Q: What surface of the target, a DUF393 domain-containing protein from Rothia terrae, does this minibinder cover?

A: A largely hydrophobic groove between helices, edged by polar loops. The binder's first helix lies in it, and the other two cover its rims. All structures here are computed, and every gain, loss or tie is likewise an estimate rather than a measurement.

Q: Here is the target: MKPAFTGALLYDPDCGFCQKCASFAQRHFDLIAEIAPAYPDDLVAYRIDRGRFARAIPYVTEERQLAYGALAIGLALKTSHRRLIRGLGAVLISTPVRPIAERVYDWVSRNRYRMPGASDSCAL

And here is the starting binder: PPPPPQMYAFYQVILVVVELRGGADEFARAVLDAADDADEDDERFMRSMVEDAKRTLREILAAQ

The predicted pose of the binder on its target:
């Protein structure tokens, strides 16, 4: 039996921190969607603009449509087996919350030197 | 300087939105409790991300 494409949240393969984050999310958020590195050939295959990829995390849906930023995050979370995580995904993309989530995304992106445990984890 | 890791923003958006109602600590605990064998690195990771999220929220609110 071949697995169907279940969607993919994509991150920069050159970042060890991102690999650790993806592993944590896969183990603890129990997502059906894949969290996977996107190499240059993958960006071409998914029709992801490189400039957009650098500014905001992309999610490729089961239908091969693209979402970025807070929308991408929420759609990925909605694939969770855990009701808590699915509910959070739905809240993030809801009409009243999504603008707030996108503003948070933009703020975090502009403050790019912020890292968890910055003294210990910065060497990636 | 390199751009911030995209997966950092993933956690920060989640945790800041959850913290709007003061729930980030409870959320982190719920996530870690689902994995009976969560190790010290997992706990340290989530603690750091929650601390960052609380600071981020305070900074966003102060800019209003």
């Amino acid at each position: 039996m071949k697995p169907a494409f279940t969607g993919a949240l994509l991150y920069d393969p050159d970042c060890g921190f991102c690999q650790k984050c993806a592993s944590f999310a896969q183990r603890h958020f129990d997502l059906i969607a894949e969290i996977a590195p996107a190499y240059p050939d993958d960006l071409v295959a998914y029709r992801i603009d490189r400039g957009r990829f650098a500014r905001a995390i992309p999610y490729v849906t089961e239908e091969r449509q693209l979402a970025y930023g807070a929308l991408a995050i929420g759609l990925a979370l909605k694939t969770s087996h855990r009701r808590l995580i699915r509910g959070l995904g739905a809240v993030l993309i809801s009409t009243p919350v999504r603008p707030i989530a996108e503003r948070v995304y933009d703020w975090v992106s502009r403050n790019r030197y912020r890292m968890p445990g910055a003294s210990d984890s910065c060497a990636l | 300087p390199p751009p911030p890791p995209q997966m950092y923003a993933f956690y920060q958006v989640i945790l800041v939105v959850v913290e709007l109602r003061g729930g980030a600590d409870e959320f982190a605990r719920a996530v870690l409790d689902a994995a009976d064998d969560a190790d010290e690195d997992d706990e340290r990771f989530m603690r750091s991300m929650v601390e960052d999220a609380k600071r981020t929220l305070r900074e966003i609110l102060a800019a209003q």

What happens with Gln6 to His, in the binder's first helix, plus Arg55 to Glu, in its third? Gln6 touches the target's Phe53 and Ile57 and hydrogen-bonds to the backbone of Asp12 and Phe53. Arg55 sits near the target's Arg114.

A: This mutant outperforms the start in silico and becomes the current lead, the design to beat and build on. His6 keeps those contacts and adds the target's Tyr11, while Glu55 has no steady partner. Fuller packing or relief of charge repulsion could each explain the gain.

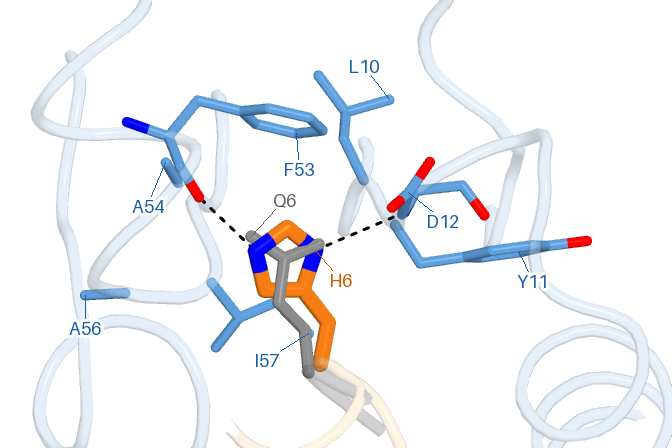
Gln6 to His near the target's Tyr11, Asp12, Phe53 and Ile57, with the old side chain gray, the new one orange and target residues blue. Dashes in these pictures mark polar contacts in a single prediction; a bond that most other predictions lack is treated as absent in the text.

Q: Next is Phe10 to Met. This first-helix ring rests against the target's Leu9, Phe29, Ile73 and Leu77.

A: The model sees little difference, so Phe10 stays. Of those partners, methionine keeps only Ile73. A flexible hydrophobic chain seems an adequate substitute despite the sparser contact.

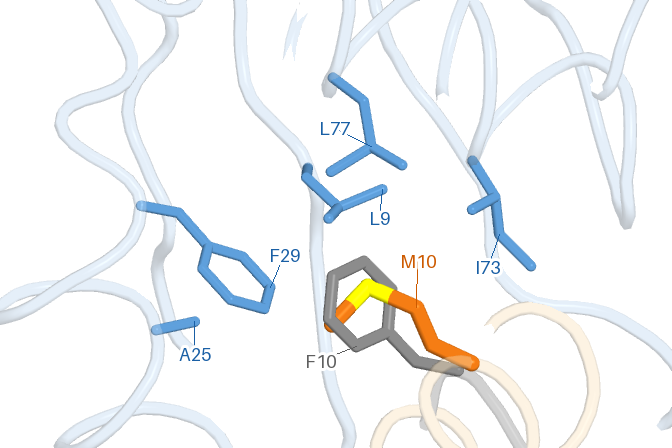
Phe10 to Met among the target's Leu9, Phe29, Ile73 and Leu77.

Q: How about Met7 to Asn with Ile60 to Ala? Met7 reaches from the first helix to the target's Tyr11, Cys18, Cys21, Ala22 and Ile35. Ile60, in the third, touches Trp107.

A: By the model, the mutant is less likely to bind. Asn7 gains a hydrogen bond to the Cys18 backbone but loses Ala22 and Ile35, while Ala60 still meets Trp107. A short polar group probably suits this greasy pocket poorly, though the smaller alanine may also cost something.

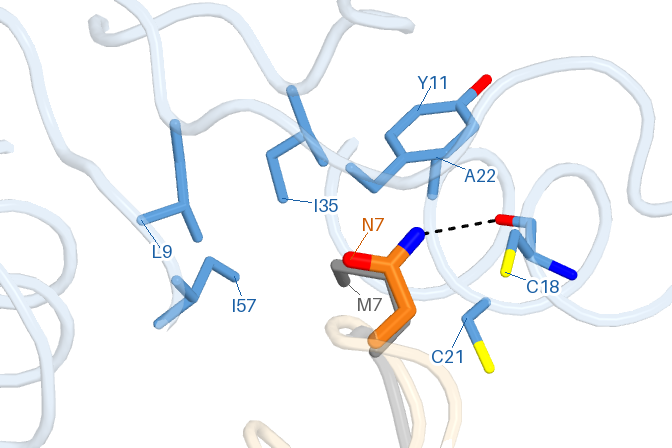
Met7 to Asn beside the target's Cys18, Cys21, Ala22 and Ile35.

Q: And Ala35 to Ser? This binder loop residue touches the target's His28.

A: It outperforms the current lead in silico and takes its place. Serine keeps the contact and adds a hydrogen bond to His28, so the likely benefit is a polar partner for the histidine with little extra bulk.

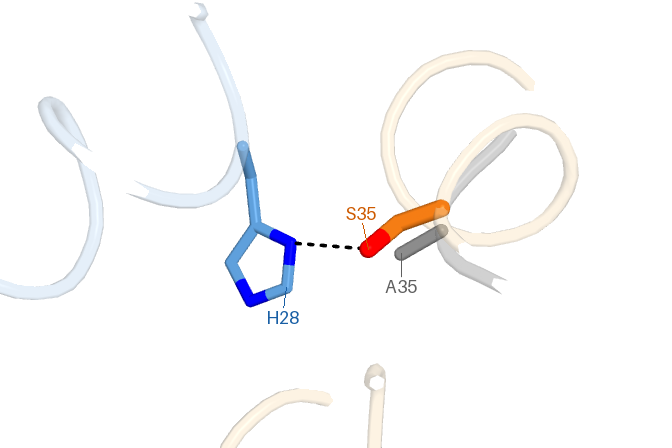
Ala35 to Ser next to the target's His28.

Q: What of Leu32 to Pro, in the second helix, with Phe45 to Tyr, in the third? Both touch the target's Phe24, and Phe45 also meets Cys21.

A: The pair is much less likely to bind, by the model, which finds no reliable placement for the binder. New contacts therefore cannot be read. Proline may disrupt the helix, or tyrosine's hydroxyl may fit badly against a nonpolar patch.

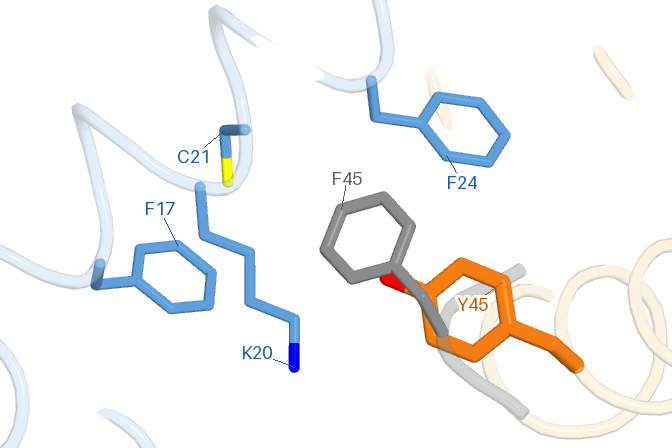
Phe45 to Tyr, overlaid on the earlier design's pose, near the target's Phe17, Cys21 and Phe24.

Q: Val17 in the first helix contacts the target's Leu92 and Ala101. What does Val17 to Phe do?

A: It underperforms in silico. The ring reaches Leu88, Val91, Leu92 and Val97 but leaves Ala101. Touching more residues need not mean fitting better, and this spot may be sized for a small side chain.

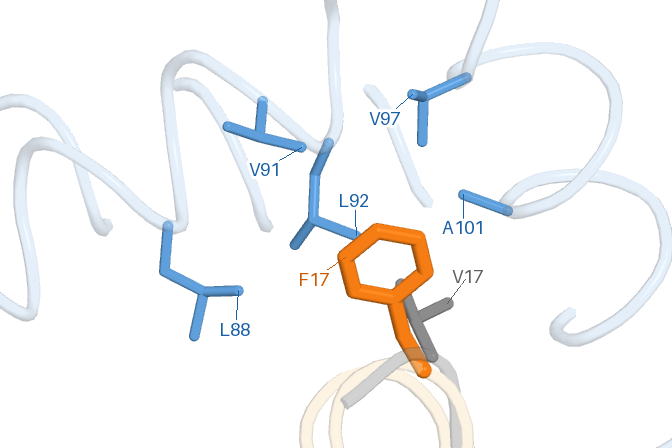
Val17 to Phe among the target's Leu88, Val91, Leu92, Val97 and Ala101.

Q: Now take Val16 to Tyr with Ser35 to Thr. Val16, in the first helix, touches the target's Val104, and Ser35 hydrogen-bonds to His28.

A: The mutant underperforms by a wide margin in silico. Both new residues keep those interactions, so the contacts do not explain the drop. Added bulk at either position is a possible cause.

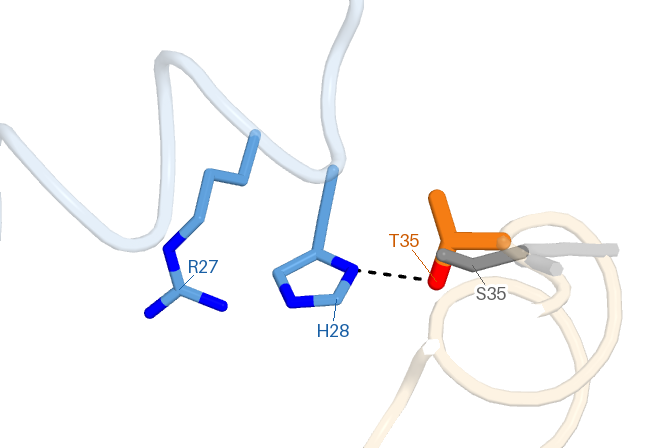
Ser35 to Thr beside the target's Arg27 and His28.

Q: What about Phe10 to Leu with Met49 to Arg? Phe10 sits against the target's Leu9, Phe29, Ile73 and Leu77, and Met49, in the third helix, against Phe17.

A: The model rates this far less likely to bind. Leu10 keeps only Ile73, and Arg49 just grazes Phe17. Methionine at position 10 lost the same partners harmlessly, so suspicion falls on leucine's branched shape or on the new charge beside an aromatic ring.

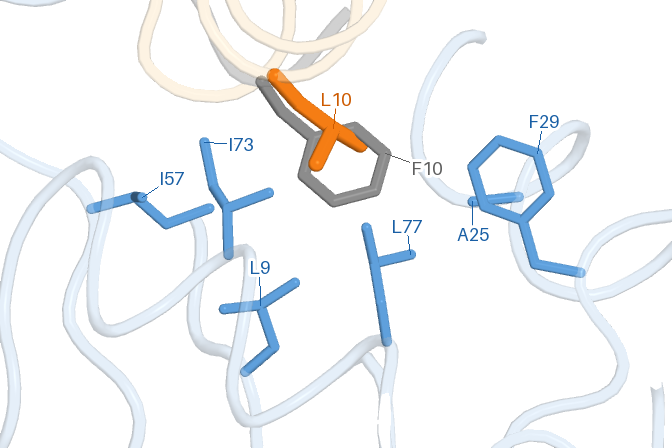
Phe10 to Leu near the target's Leu9, Phe29, Ile73 and Leu77.

Q: Consider Pro4 to Gln with Val31 to Trp. Pro4, in the binder's opening tail, lies on the target's Val108, Ser109 and Arg112. Val31, in the second helix, touches Phe24 and Phe29, and its backbone bonds to Arg82.

A: In silico, they underperform. Gln4 moves over to Asp12 and Ala54, while Trp31 touches His28 and Phe29 but loses Phe24 and the Arg82 bond. Proline's stiffness may help position the tail, and tryptophan may crowd the rim.

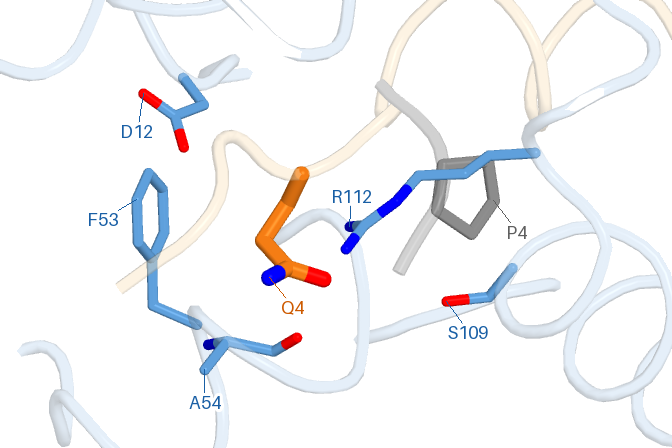
Pro4 to Gln, with the old binder overlaid on the new pose, near the target's Asp12, Ala54, Ser109 and Arg112.

Q: And His6 to Pro? His6 contacts the target's Tyr11, Asp12, Phe53 and Ile57, with hydrogen bonds to Asp12 and Phe53.

A: Binding becomes less likely, by the model. Proline only brushes Cys18 and Tyr105. It cannot donate a hydrogen bond and has little reach, which probably explains why the whole network disappears.

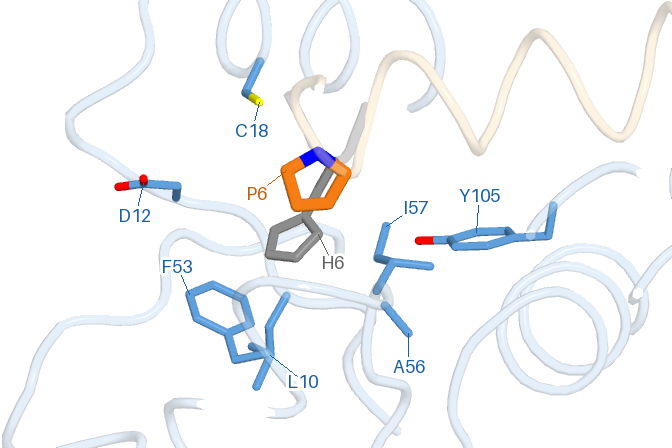
His6 to Pro near the target's Asp12, Cys18, Phe53 and Tyr105.

Q: How does Val18 to Leu fare with Glu59 to Leu? Val18, in the first helix, touches the target's Leu88. Glu59, in the third, lies against Trp107 and forms a salt bridge with Arg112.

A: This mutant underperforms the current lead in silico. The leucines keep Leu88 and Trp107 respectively, but the salt bridge is gone. That loss is a plausible cause, though Leu18 may contribute.

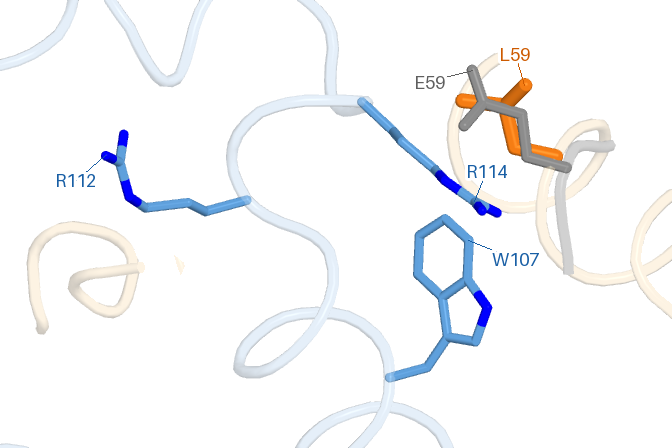
Glu59 to Leu beside the target's Trp107, Arg112 and Arg114.

Q: What about Pro4 to Phe with His6 to Tyr? Pro4 touches the target's Val108, Ser109 and Arg112, and His6 has its network around Asp12 and Phe53.

A: The model makes this one less likely to bind. Phe4 trades Val108 for Tyr105. Tyr6 adds Ala56 and keeps the bond to Phe53, but loses the hydrogen bonds to Asp12. Extra aromatic surface apparently does not make up for what is lost.

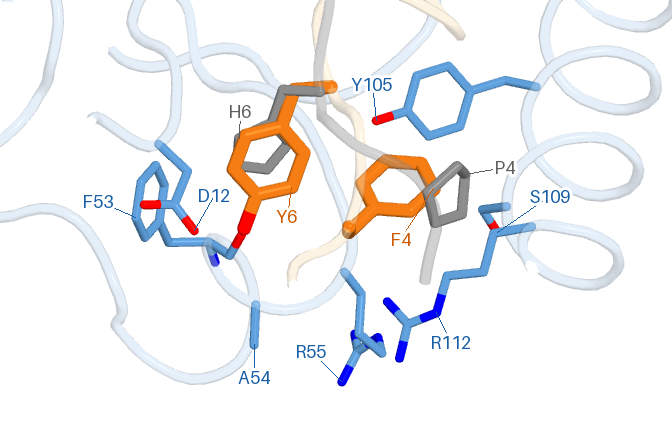
His6 to Tyr and Pro4 to Phe near the target's Asp12, Phe53, Tyr105, Ser109 and Arg112.

Q: Suppose we take His6 to Gln alone, restoring the original residue at the target's Tyr11, Asp12, Phe53 and Ile57?

A: The reversal underperforms in silico. Glutamine still bonds to the backbone of Asp12 and Phe53, but loses Tyr11 and the other Asp12 interactions. This isolates a benefit of histidine, probably its combination of a flat ring and hydrogen bonding.

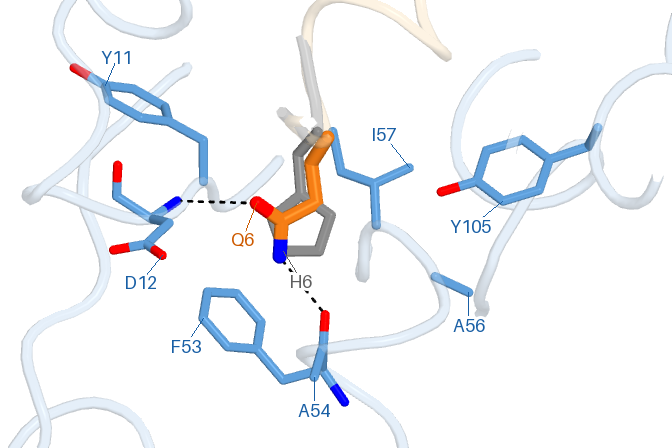
His6 to Gln near the target's Tyr11, Asp12, Phe53 and Ile57.

Q: Next is Leu32 to Lys with Glu55 to Thr. Leu32 touches the target's Phe24, while Glu55 only skims Arg112.

A: By the model, these mutations make binding less likely. Neither new residue holds a steady contact. Losing the hydrophobic cover on Phe24 seems the likelier cost, although removing a negative charge near the target's arginines could matter too.

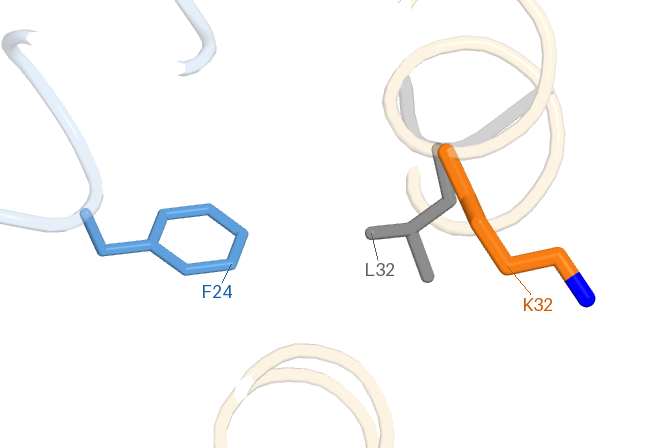
Leu32 to Lys beside the target's Phe24.

Q: And Met46 to Phe with Arg47 to Leu, both in the third helix? Met46 touches the target's Phe24, and Arg47 has no regular partner.

A: The mutant outperforms in silico and becomes the current lead. Phe46 meets both Phe24 and Phe29, while Leu47 makes no lasting contact. Aromatic packing is the natural explanation, but an indirect effect of Leu47 cannot be excluded.

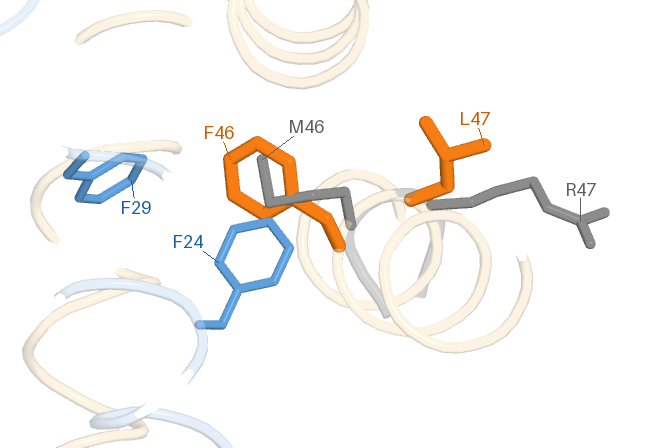
Met46 to Phe and Arg47 to Leu, with the target's Phe24 and Phe29.

Q: What does the binder's Tyr11 to Leu do? This first-helix tyrosine touches the target's Cys21, Phe24 and Phe29 and hydrogen-bonds to the backbone of Cys21 and Ala25.

A: It roughly ties in silico, so tyrosine stays. Leucine keeps Cys21 and Phe29 without the hydrogen bonds, and the binder's tail rearranges. Hydrophobic filling may matter more here than the hydroxyl.

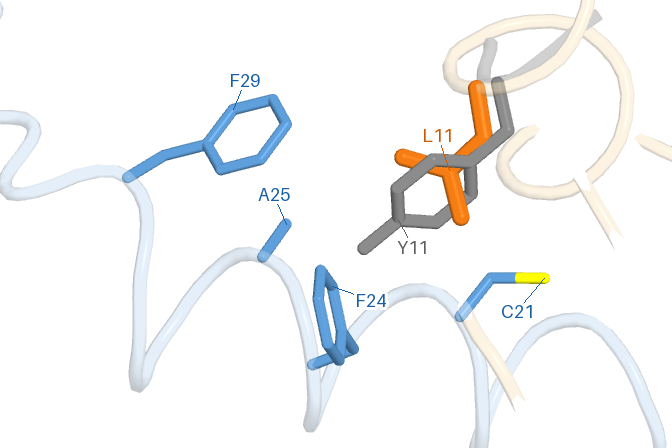
Tyr11 to Leu among the target's Cys21, Phe24, Ala25 and Phe29.

Q: How about Phe45 to Trp with Met49 to Tyr? Phe45 contacts the target's Phe17, Lys20, Cys21 and Phe24, and Met49 touches Phe17.

A: They leave the binder less likely to bind, by the model. Trp45 loses Phe17, which Tyr49 still touches, and the binder's His6 loses some of its bonding to Asp12. Larger rings in neighboring helical turns may nudge the binder out of place.

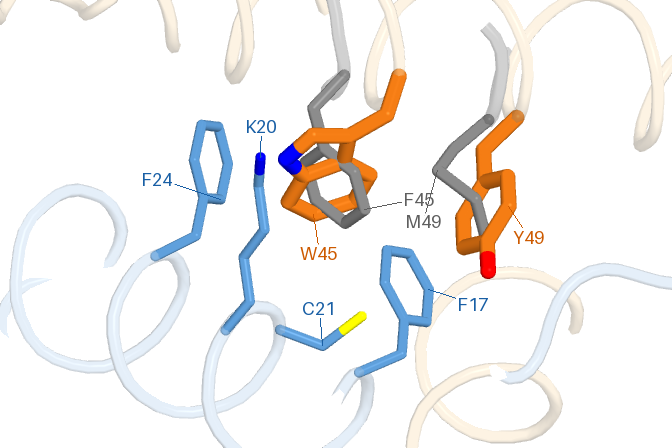
Phe45 to Trp and Met49 to Tyr near the target's Phe17, Lys20, Cys21 and Phe24.

Q: What of Thr56 to Asp with Glu59 to Tyr? Both third-helix residues touch the target's Trp107. Thr56 hydrogen-bonds to Arg112, and Glu59 forms salt bridges with Arg112 and Arg114.

A: This mutant underperforms badly in silico. Both residues still reach Trp107, but their links to the arginines vanish. Losing those links probably hurts, and an acid at position 56 does not appear to replace the one at 59.

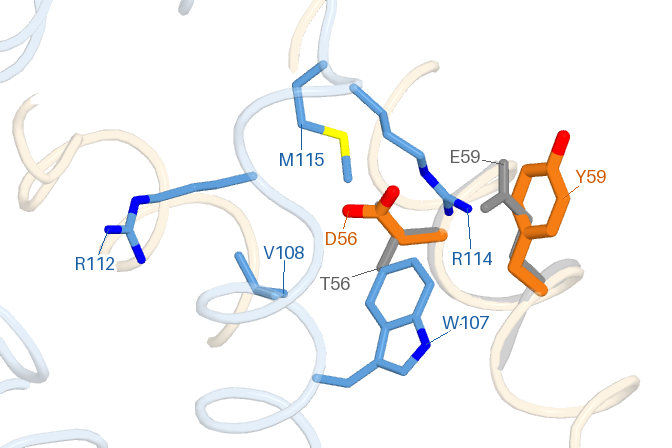
Thr56 to Asp and Glu59 to Tyr near the target's Trp107, Arg112 and Arg114.

Q: Which design comes out best overall?

A: The one carrying Gln6 to His, Ala35 to Ser, Met46 to Phe, Arg47 to Leu and Arg55 to Glu. By the model, it is far more likely to bind than the start, and its interface is predicted with confidence.

Its sequence is: PPPPPHMYAFYQVILVVVELRGGADEFARAVLDASDDADEDDERFFLSMVEDAKETLREILAAQ

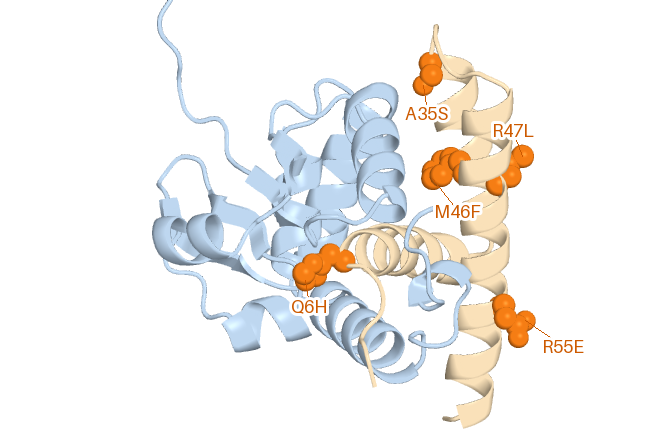
The whole final complex, with the target pale blue, the binder pale orange and side chains that differ from the start as orange spheres.

Q: So what does this target want from a binder?

A: The predictions favor a hydrophobic first helix in the groove, with Met7, Phe10, Tyr11 and a compact Val17, though methionine at 10 or leucine at 11 is tolerated. They also favor binder residues Leu32, Phe45 and Phe46 around the target's Phe24, and Met49 on its Phe17.

At the edges, they favor matched polar groups: histidine at 6 for the target's Asp12 and Phe53, serine at 35 for His28, and Thr56 and Glu59 for the arginine-bearing loop. The support is clearest for His6, Ser35 and Val17, each changed alone.

The predictions argue against proline at 6 and a large ring at 17. Less certainly, since these mutations came in pairs, they disfavor replacing Pro4, putting polar or charged groups on hydrophobic patches, adding bulk indiscriminately and giving up Glu59's salt bridges.